Substitutions in a nanobody against a fish ubiquitin-like domain

An arginine sits in a loop of the target, a ubiquitin-like domain-containing protein from Percomorphaceae, placing a positive charge beside strands that display valine, isoleucine and histidine. The starting nanobody was modelled across this surface. Nothing was measured: every structure and outcome described here was computed.

Target sequence: MGKIYQVVVHGLRGEKMVVDLCNTDEQFKNMTVLQLKEKIGERLPETTGEDALRLIFTDKMLDGNDGLLSVYGIQHMSVIHMVVKVPGGLTA

Starting nanobody: QVQLVESGGGLVQAGGSLRLSCAASGITSSIDNIGWYRQAPGKERELVAGIIIYDDFTYYADSVKGRFTISRDNAKNTVYLQMNSLKPEDTAVYYCAAEVYGYTLKGYWGQGTQVTVSS

Folding the sequences together gives this model.
Amino acid sequence: MGKIYQVVVHGLRGEKMVVDLCNTDEQFKNMTVLQLKEKIGERLPETTGEDALRLIFTDKMLDGNDGLLSVYGIQHMSVIHMVVKVPGGLTA
Amino acid sequence: QVQLVESGGGLVQAGGSLRLSCAASGITSSIDNIGWYRQAPGKERELVAGIIIYDDFTYYADSVKGRFTISRDNAKNTVYLQMNSLKPEDTAVYYCAAEVYGYTLKGYWGQGTQVTVSS
């Protein structure tokens, strides 16, 4: 029996991964941007922590870690783009 | 190994428009994402808009959505920020920044261009 809620994450170079979130409506209703970042971070190289992630749904940045996914309008199989934050002040 | 130079800033009346340019040089094939950031006096630097180079996916801060458009010209290694319906609160130094080499947490910043919107 399958999971009820998943999203599709698009990476910087066209990679796509399906990320399992939860399997009840109540769990999903209470899921935060931070929890999503944590689940995505589990699939990334160790050097890329969830603190470095910026997630985008449609054309909106998900900037508040405490924000609820459902309030942004994220649903089962929504597409999330992922970028990493540029470190401040680094110049060549 | 990447250099970024912003241009196109200036003084403009509220309701007006400006187009900023971010010209990239050096090892430009390493760039995965370019963002426009701004910093107003006394405030932290904030991301305004960005573009993922692989598929030209664009994204915006809520404060500029519908008014600003990011685009690029691949042949010129240049990213633009078209700013319409400008407001005094858009006054800031605008920077472009590039993330390079995927998830390596490496990036480069330009020196900035001043945008001033008068009421």

Residues are numbered sequentially along each chain, not by an antibody scheme, which makes that arginine target R13. Each trial altered the running best, initially the starting nanobody, and was compared with it. Residues belong to the binder unless assigned to the target.

The first trial combined S30G in CDR1 with D55S in CDR2. S30 only grazed target R13, and D55 grazed target H81. The variant was predicted to bind about as strongly and was not kept. G30 stayed marginally in touch with target R13, while S55 had no consistent partner, suggesting that neither original side chain contributed much.

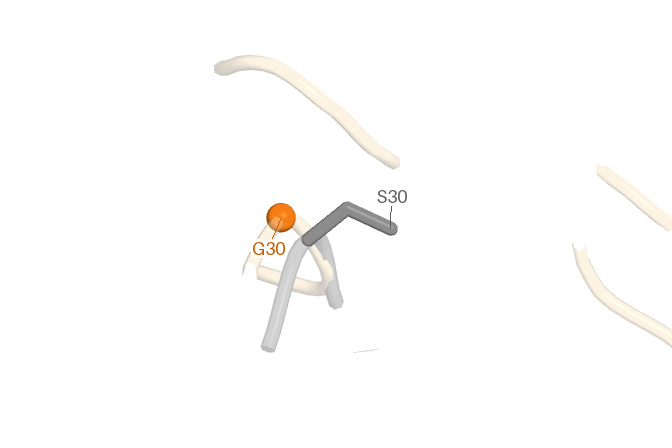
S30G is shown with the old side chain gray and the new one orange; target residues, blue in the close-ups, are too distant to appear here. Only one of the repeated predictions is pictured each time, with dashes for its possible hydrogen bonds; the text counts only contacts that most of the models share.

Trial 2 paired Y54K and Y59T in CDR2. Y54 lay against target R13 and G14, and Y59 against target I56, M61 and V83. The pair was likely very detrimental to binding and was dropped. No reliable binding arrangement emerged. Losing two rings and bringing a lysine near an arginine could both have hurt, but their effects were not separated.

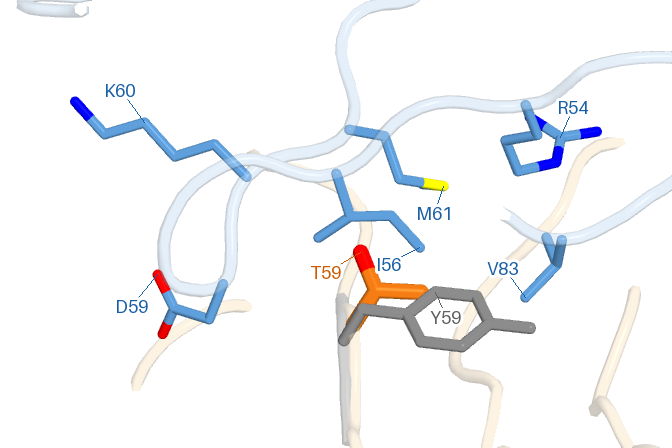
Y59T is overlaid on the earlier pose, near target I56, M61 and V83.

Trial 3 made Y54F, removing only the hydroxyl from the ring against target R13 and G14. Applied to the running best, it was roughly neutral for predicted binding, and tyrosine stayed. F54 covered the same two residues, so the hydroxyl appeared dispensable.

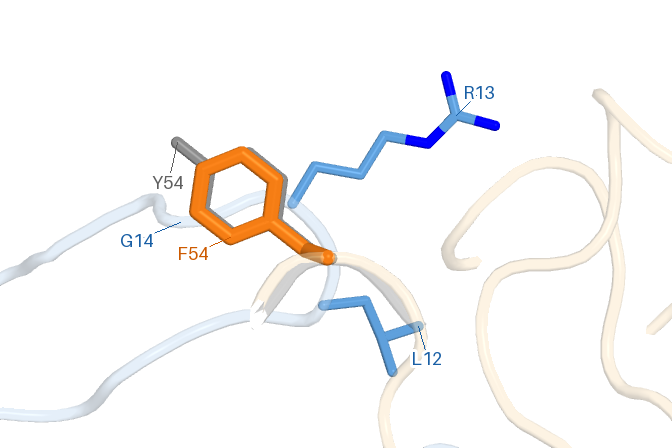
Y54F is shown beside target L12, R13 and G14.

Trial 4 joined F57L in CDR2 to Y103N in CDR3. F57 rested on target I56 and H81. Y103 touched target L12, M82 and V84 and hydrogen-bonded with target L12, E15 and T48. The pair was classed as affinity-reducing in the prediction and set aside. L57 retained only target H81, and N103 had no lasting contact. New hydrogen bonds, from the S30 backbone to target R13 and from D55 to target H81, apparently did not compensate.

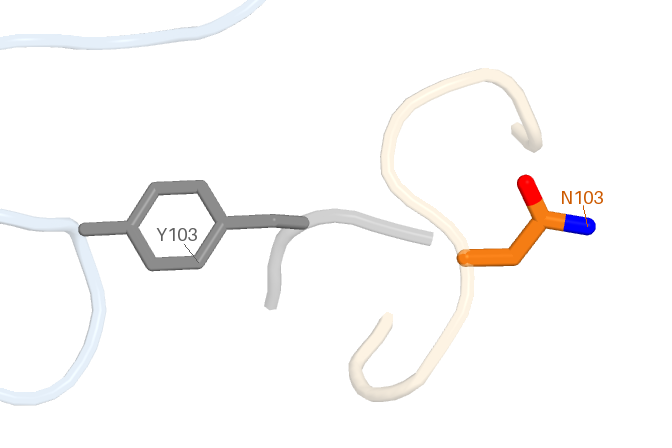
Y103N is shown with the old binder overlaid on the new pose and no target residue in range.

Trial 5 made Y103G alone, removing the side chain that reached target L12, E15, M82 and V84. Computed affinity turned out lower, so Y103 remained. Glycine made no stable contact, although the Y101 backbone gained a hydrogen bond to target R13 and L105 reached target P87. In this design, the tyrosine probably helped anchor CDR3.

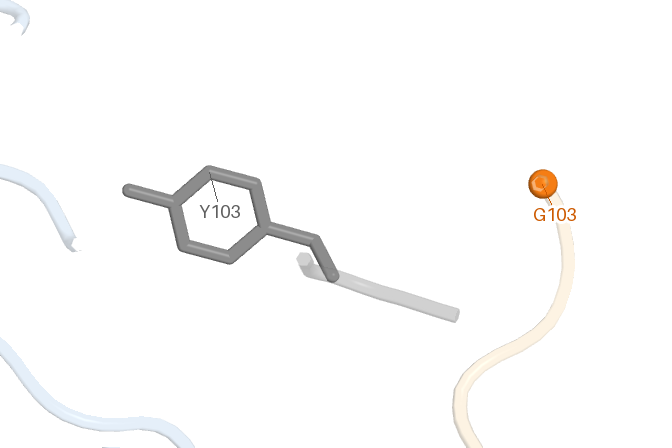
Y103G is shown with the old binder laid onto the new pose and no target residue near enough to draw.

Trial 6 combined F57A, at the ring on target I56 and H81, with G107M, at a CDR3 residue skimming target V86 and P87. Introducing them brought a steep decline in predicted binding, and both were discarded. The nanobody could not be placed with confidence. Alanine may have left a gap, or methionine may have crowded a spot suited to glycine.

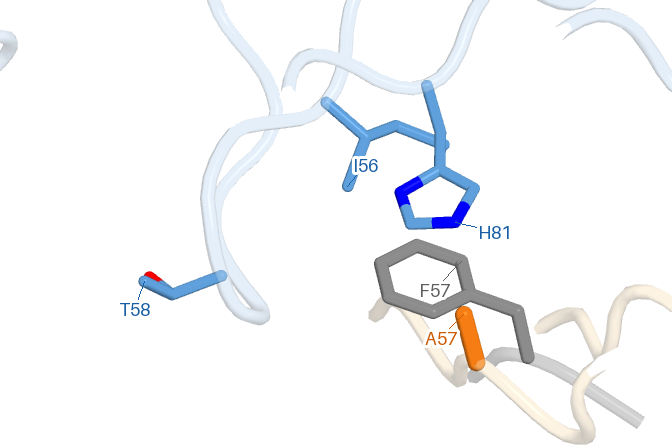
F57A is shown with target I56, T58 and H81.

Trial 7 made E99A in CDR3, where the glutamate lay against target V84. The variant was predicted to bind more strongly and became the running best. A99 touched target V86, and N33 hydrogen-bonded to the backbone of target V84. Y101 settled on target L12 and formed a backbone hydrogen bond to target R13, while D32 lost its packing against both residues and its salt bridge to the arginine. Burying a carboxylate against valine costs favorable interactions with water, so removing it plausibly relieved that penalty and let the neighbors rearrange.

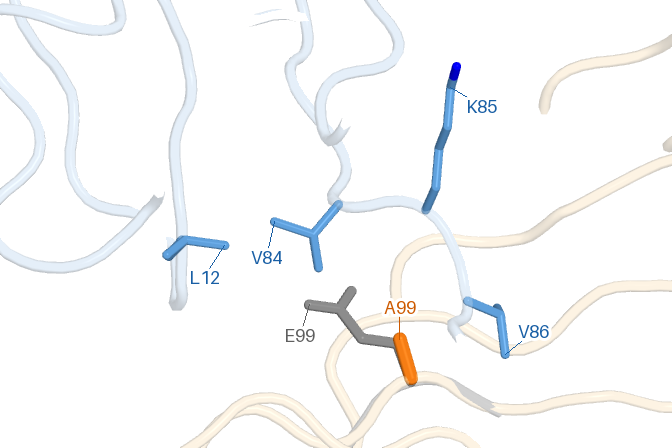
E99A is shown with target L12, V84, K85 and V86.

Trial 8 added N33I in CDR1 and K106R in CDR3. N33 held that hydrogen bond to target V84, while K106 just brushed target P87. Relative to the running best, the pair was expected to benefit binding, and both were carried forward. I33 nestled against target L12 and V83, and R106 remained peripheral. D32 regained target L12 and its salt bridge, and framework Y37 hydrogen-bonded to the backbone of target V86, which A99 no longer pressed against. Matching isoleucine to a nonpolar patch seems the likelier explanation, though neither substitution was tested alone.

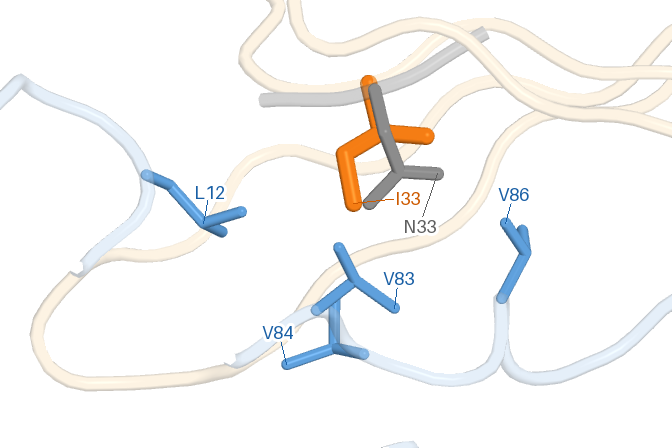
N33I is shown with target L12, V83, V84 and V86.

Trial 9 made Y54V, putting a short branched side chain where the ring covered target R13 and G14. This disfavored binding in the model and was not adopted. V54 reached only the arginine. D32 lost target L12, Y103 lost a backbone hydrogen bond to target T47, and D62 approached the like-charged target D63. Valine probably lacked the broad, flat face that can lie over the backbone at a glycine.

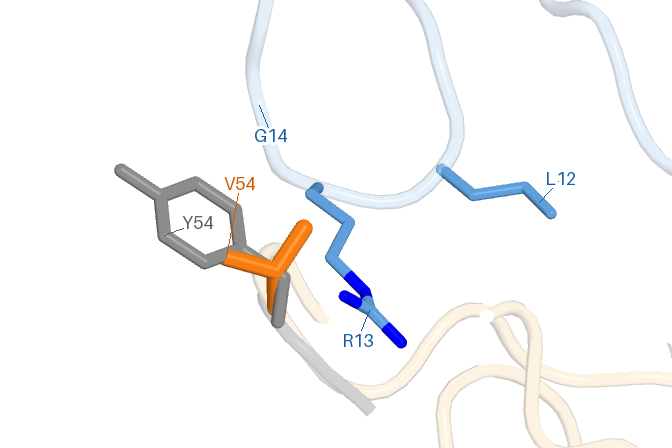
Y54V is shown beside target L12, R13 and G14.

Trial 10 tested F57L alone, replacing the ring on target I56 and H81. The prediction classed it as strongly affinity-reducing, so F57 stayed. Leucine again held only target H81. I52 gained contact with that histidine and Y59 with target M61, but D32, K65 and Y101 lost interactions with target L12, D59 and T48, respectively, and D62 neared target D63. The phenyl ring apparently spanned two strand residues in a way that leucine, though also hydrophobic, could not.

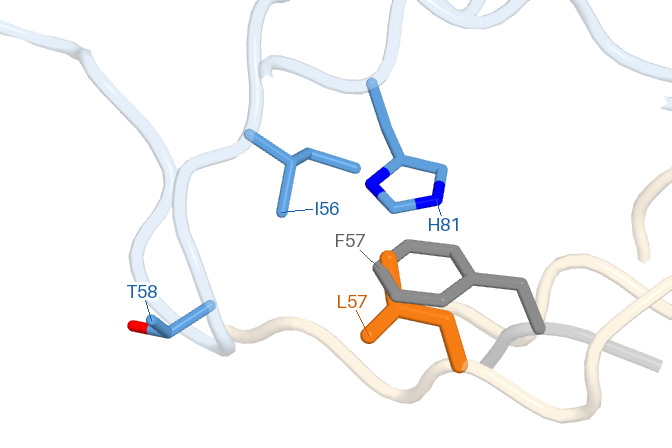
F57L is shown with target I56, T58 and H81.

Trial 11 made Y54S, offering a small polar residue in place of the ring on target R13 and G14. Predicted affinity came out far lower, and serine was rejected. There was no dependable structure from which to read contacts, but together with Y54F the result suggested that the ring mattered much more than a hydroxyl.

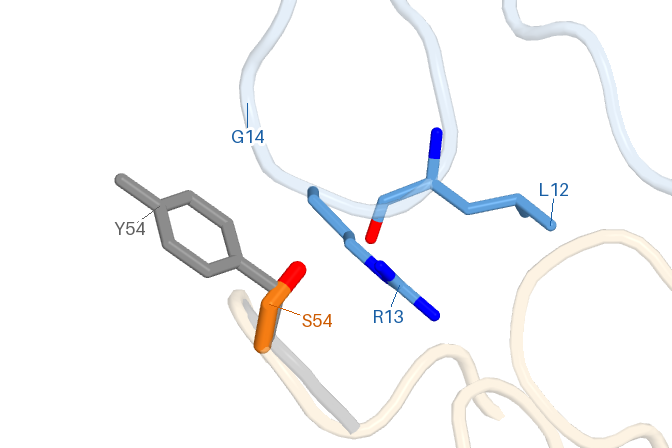
Y54S is overlaid on the earlier pose, beside target L12, R13 and G14.

Trial 12 made Y54R at the same contact with target R13 and G14. What followed was a large decline in modelled binding, and tyrosine was retained. The placement of the nanobody was uncertain. Repulsion between the arginines may have contributed, but uncharged serine also fared very poorly, so loss of the aromatic ring is the more general explanation.

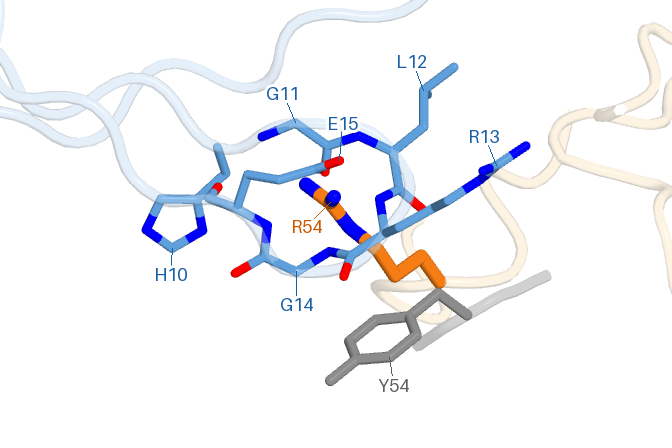
Y54R is overlaid on the earlier pose, alongside target H10 through E15.

Trial 13 made I52Y in CDR2, enlarging a residue seated against target L12 and V83. The variant was predicted to bind far less strongly and was dropped. It yielded no trustworthy arrangement of the complex. Tyrosine was perhaps too long, or too polar at its tip, for a space that accommodated isoleucine.

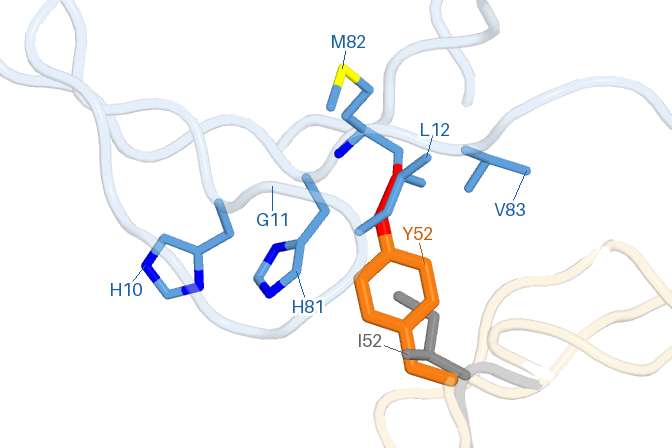
I52Y is shown with target residues including L12, H81 and V83.

Trial 14 changed CDR3 with G102D, Y103G and L105I. G102 had no regular partner, Y103 by now made only a backbone hydrogen bond to target T47, and L105 lay on target V84 and P87. The set was predicted to be beneficial for binding and became the running best. D102 stayed free of the target, the G103 backbone bonded to target T47 and T48, I105 kept the leucine's contacts, and T104 came to rest on target T47.

Y103G had lowered predicted affinity in trial 5, when the tyrosine side chain was engaged. With that role gone, glycine's flexibility may have helped the loop fit, although the gain cannot be assigned to any one of the three substitutions. A result obtained on one design need not hold once the surrounding contacts have shifted.

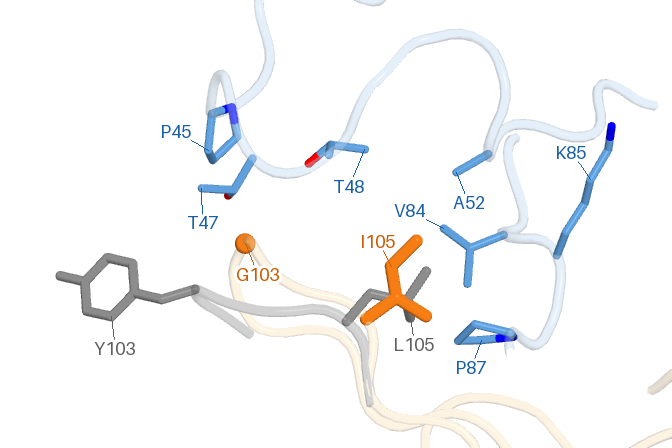
L105I and Y103G are shown with target residues including T47, T48, V84 and P87.

Trial 15 combined Y54P, R106I and G107Y. Y54 covered target R13 and G14, R106 lightly touched target P87, and G107 skimmed target V86 and P87. Applied together, they heavily disfavored computed binding and were discarded. No well-defined complex emerged to explain why. Proline removed the aromatic ring and would constrain the backbone, but bulk at position 107 or the change at 106 could also have contributed.

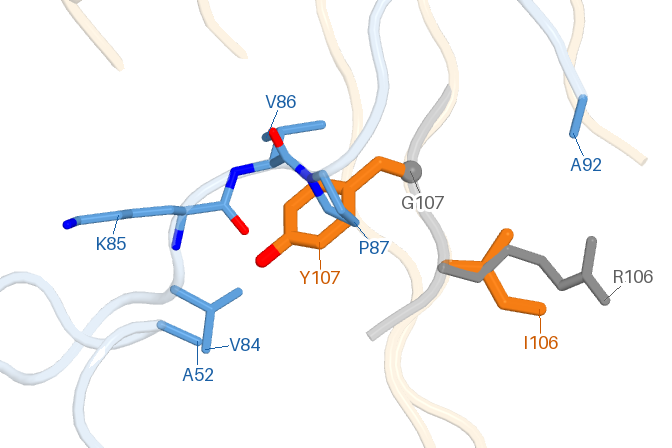
G107Y and R106I are overlaid on the earlier pose, near target V84, K85, V86 and P87.

Trial 16 paired A98L and Y101H in CDR3. A98 scarcely reached target V86, whereas Y101 lay against target L12, T48 and V84, hydrogen-bonding to that threonine and, through its backbone, to target R13. The pair was classed as sharply reducing predicted affinity and was not kept. L98 remained marginal, and H101 touched only target R13. I33 lost its contact with target V84, and G103 its bonds to target T47 and T48. The smaller, more polar histidine probably could not brace the loop as tyrosine had, though leucine may also have disturbed it.

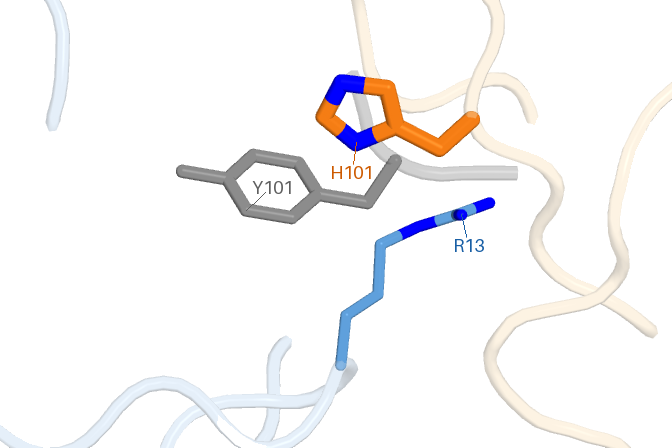
Y101H is shown near target R13, with the old binder overlaid on the new pose.

The best design overall came from trial 14 and carried N33I, E99A, G102D, Y103G, L105I and K106R. It was predicted to bind far better than the starting nanobody, with a confidently modelled interface.

Final nanobody: QVQLVESGGGLVQAGGSLRLSCAASGITSSIDIIGWYRQAPGKERELVAGIIIYDDFTYYADSVKGRFTISRDNAKNTVYLQMNSLKPEDTAVYYCAAAVYDGTIRGYWGQGTQVTVSS

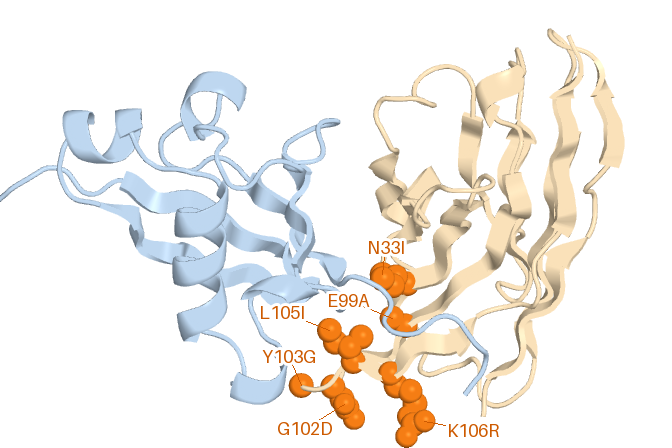
The whole final complex is shown with the target pale blue, the binder pale orange and the substituted side chains as orange spheres.

Against this target, the predictions favor a largely nonpolar surface with closely matched shapes. In CDR2, that means tyrosine or phenylalanine at 54 over target R13 and G14, phenylalanine at 57 across target I56 and H81, and a compact aliphatic residue at 52 against target L12 and V83. Evidence from combined substitutions also supports I33, Y59 and Y101. In CDR3, the predictions favor a small uncharged residue at 99 and, once Y101 is engaged, accept glycine at 103, its backbone bonded to target T47 and T48.

The modelled interface also includes the D32 salt bridge to target R13, I105 on target V84 and P87, and framework contacts left untested: Y37 and L47 near target R54, K65 at target D59, and W109 along the target loop from V86 to L90. The predictions argue against nonaromatic residues at 54, smaller ones at 57, a bulky ring at 52, glutamate beside target V84, and trimming a CDR3 tyrosine while its side chain still engages the target.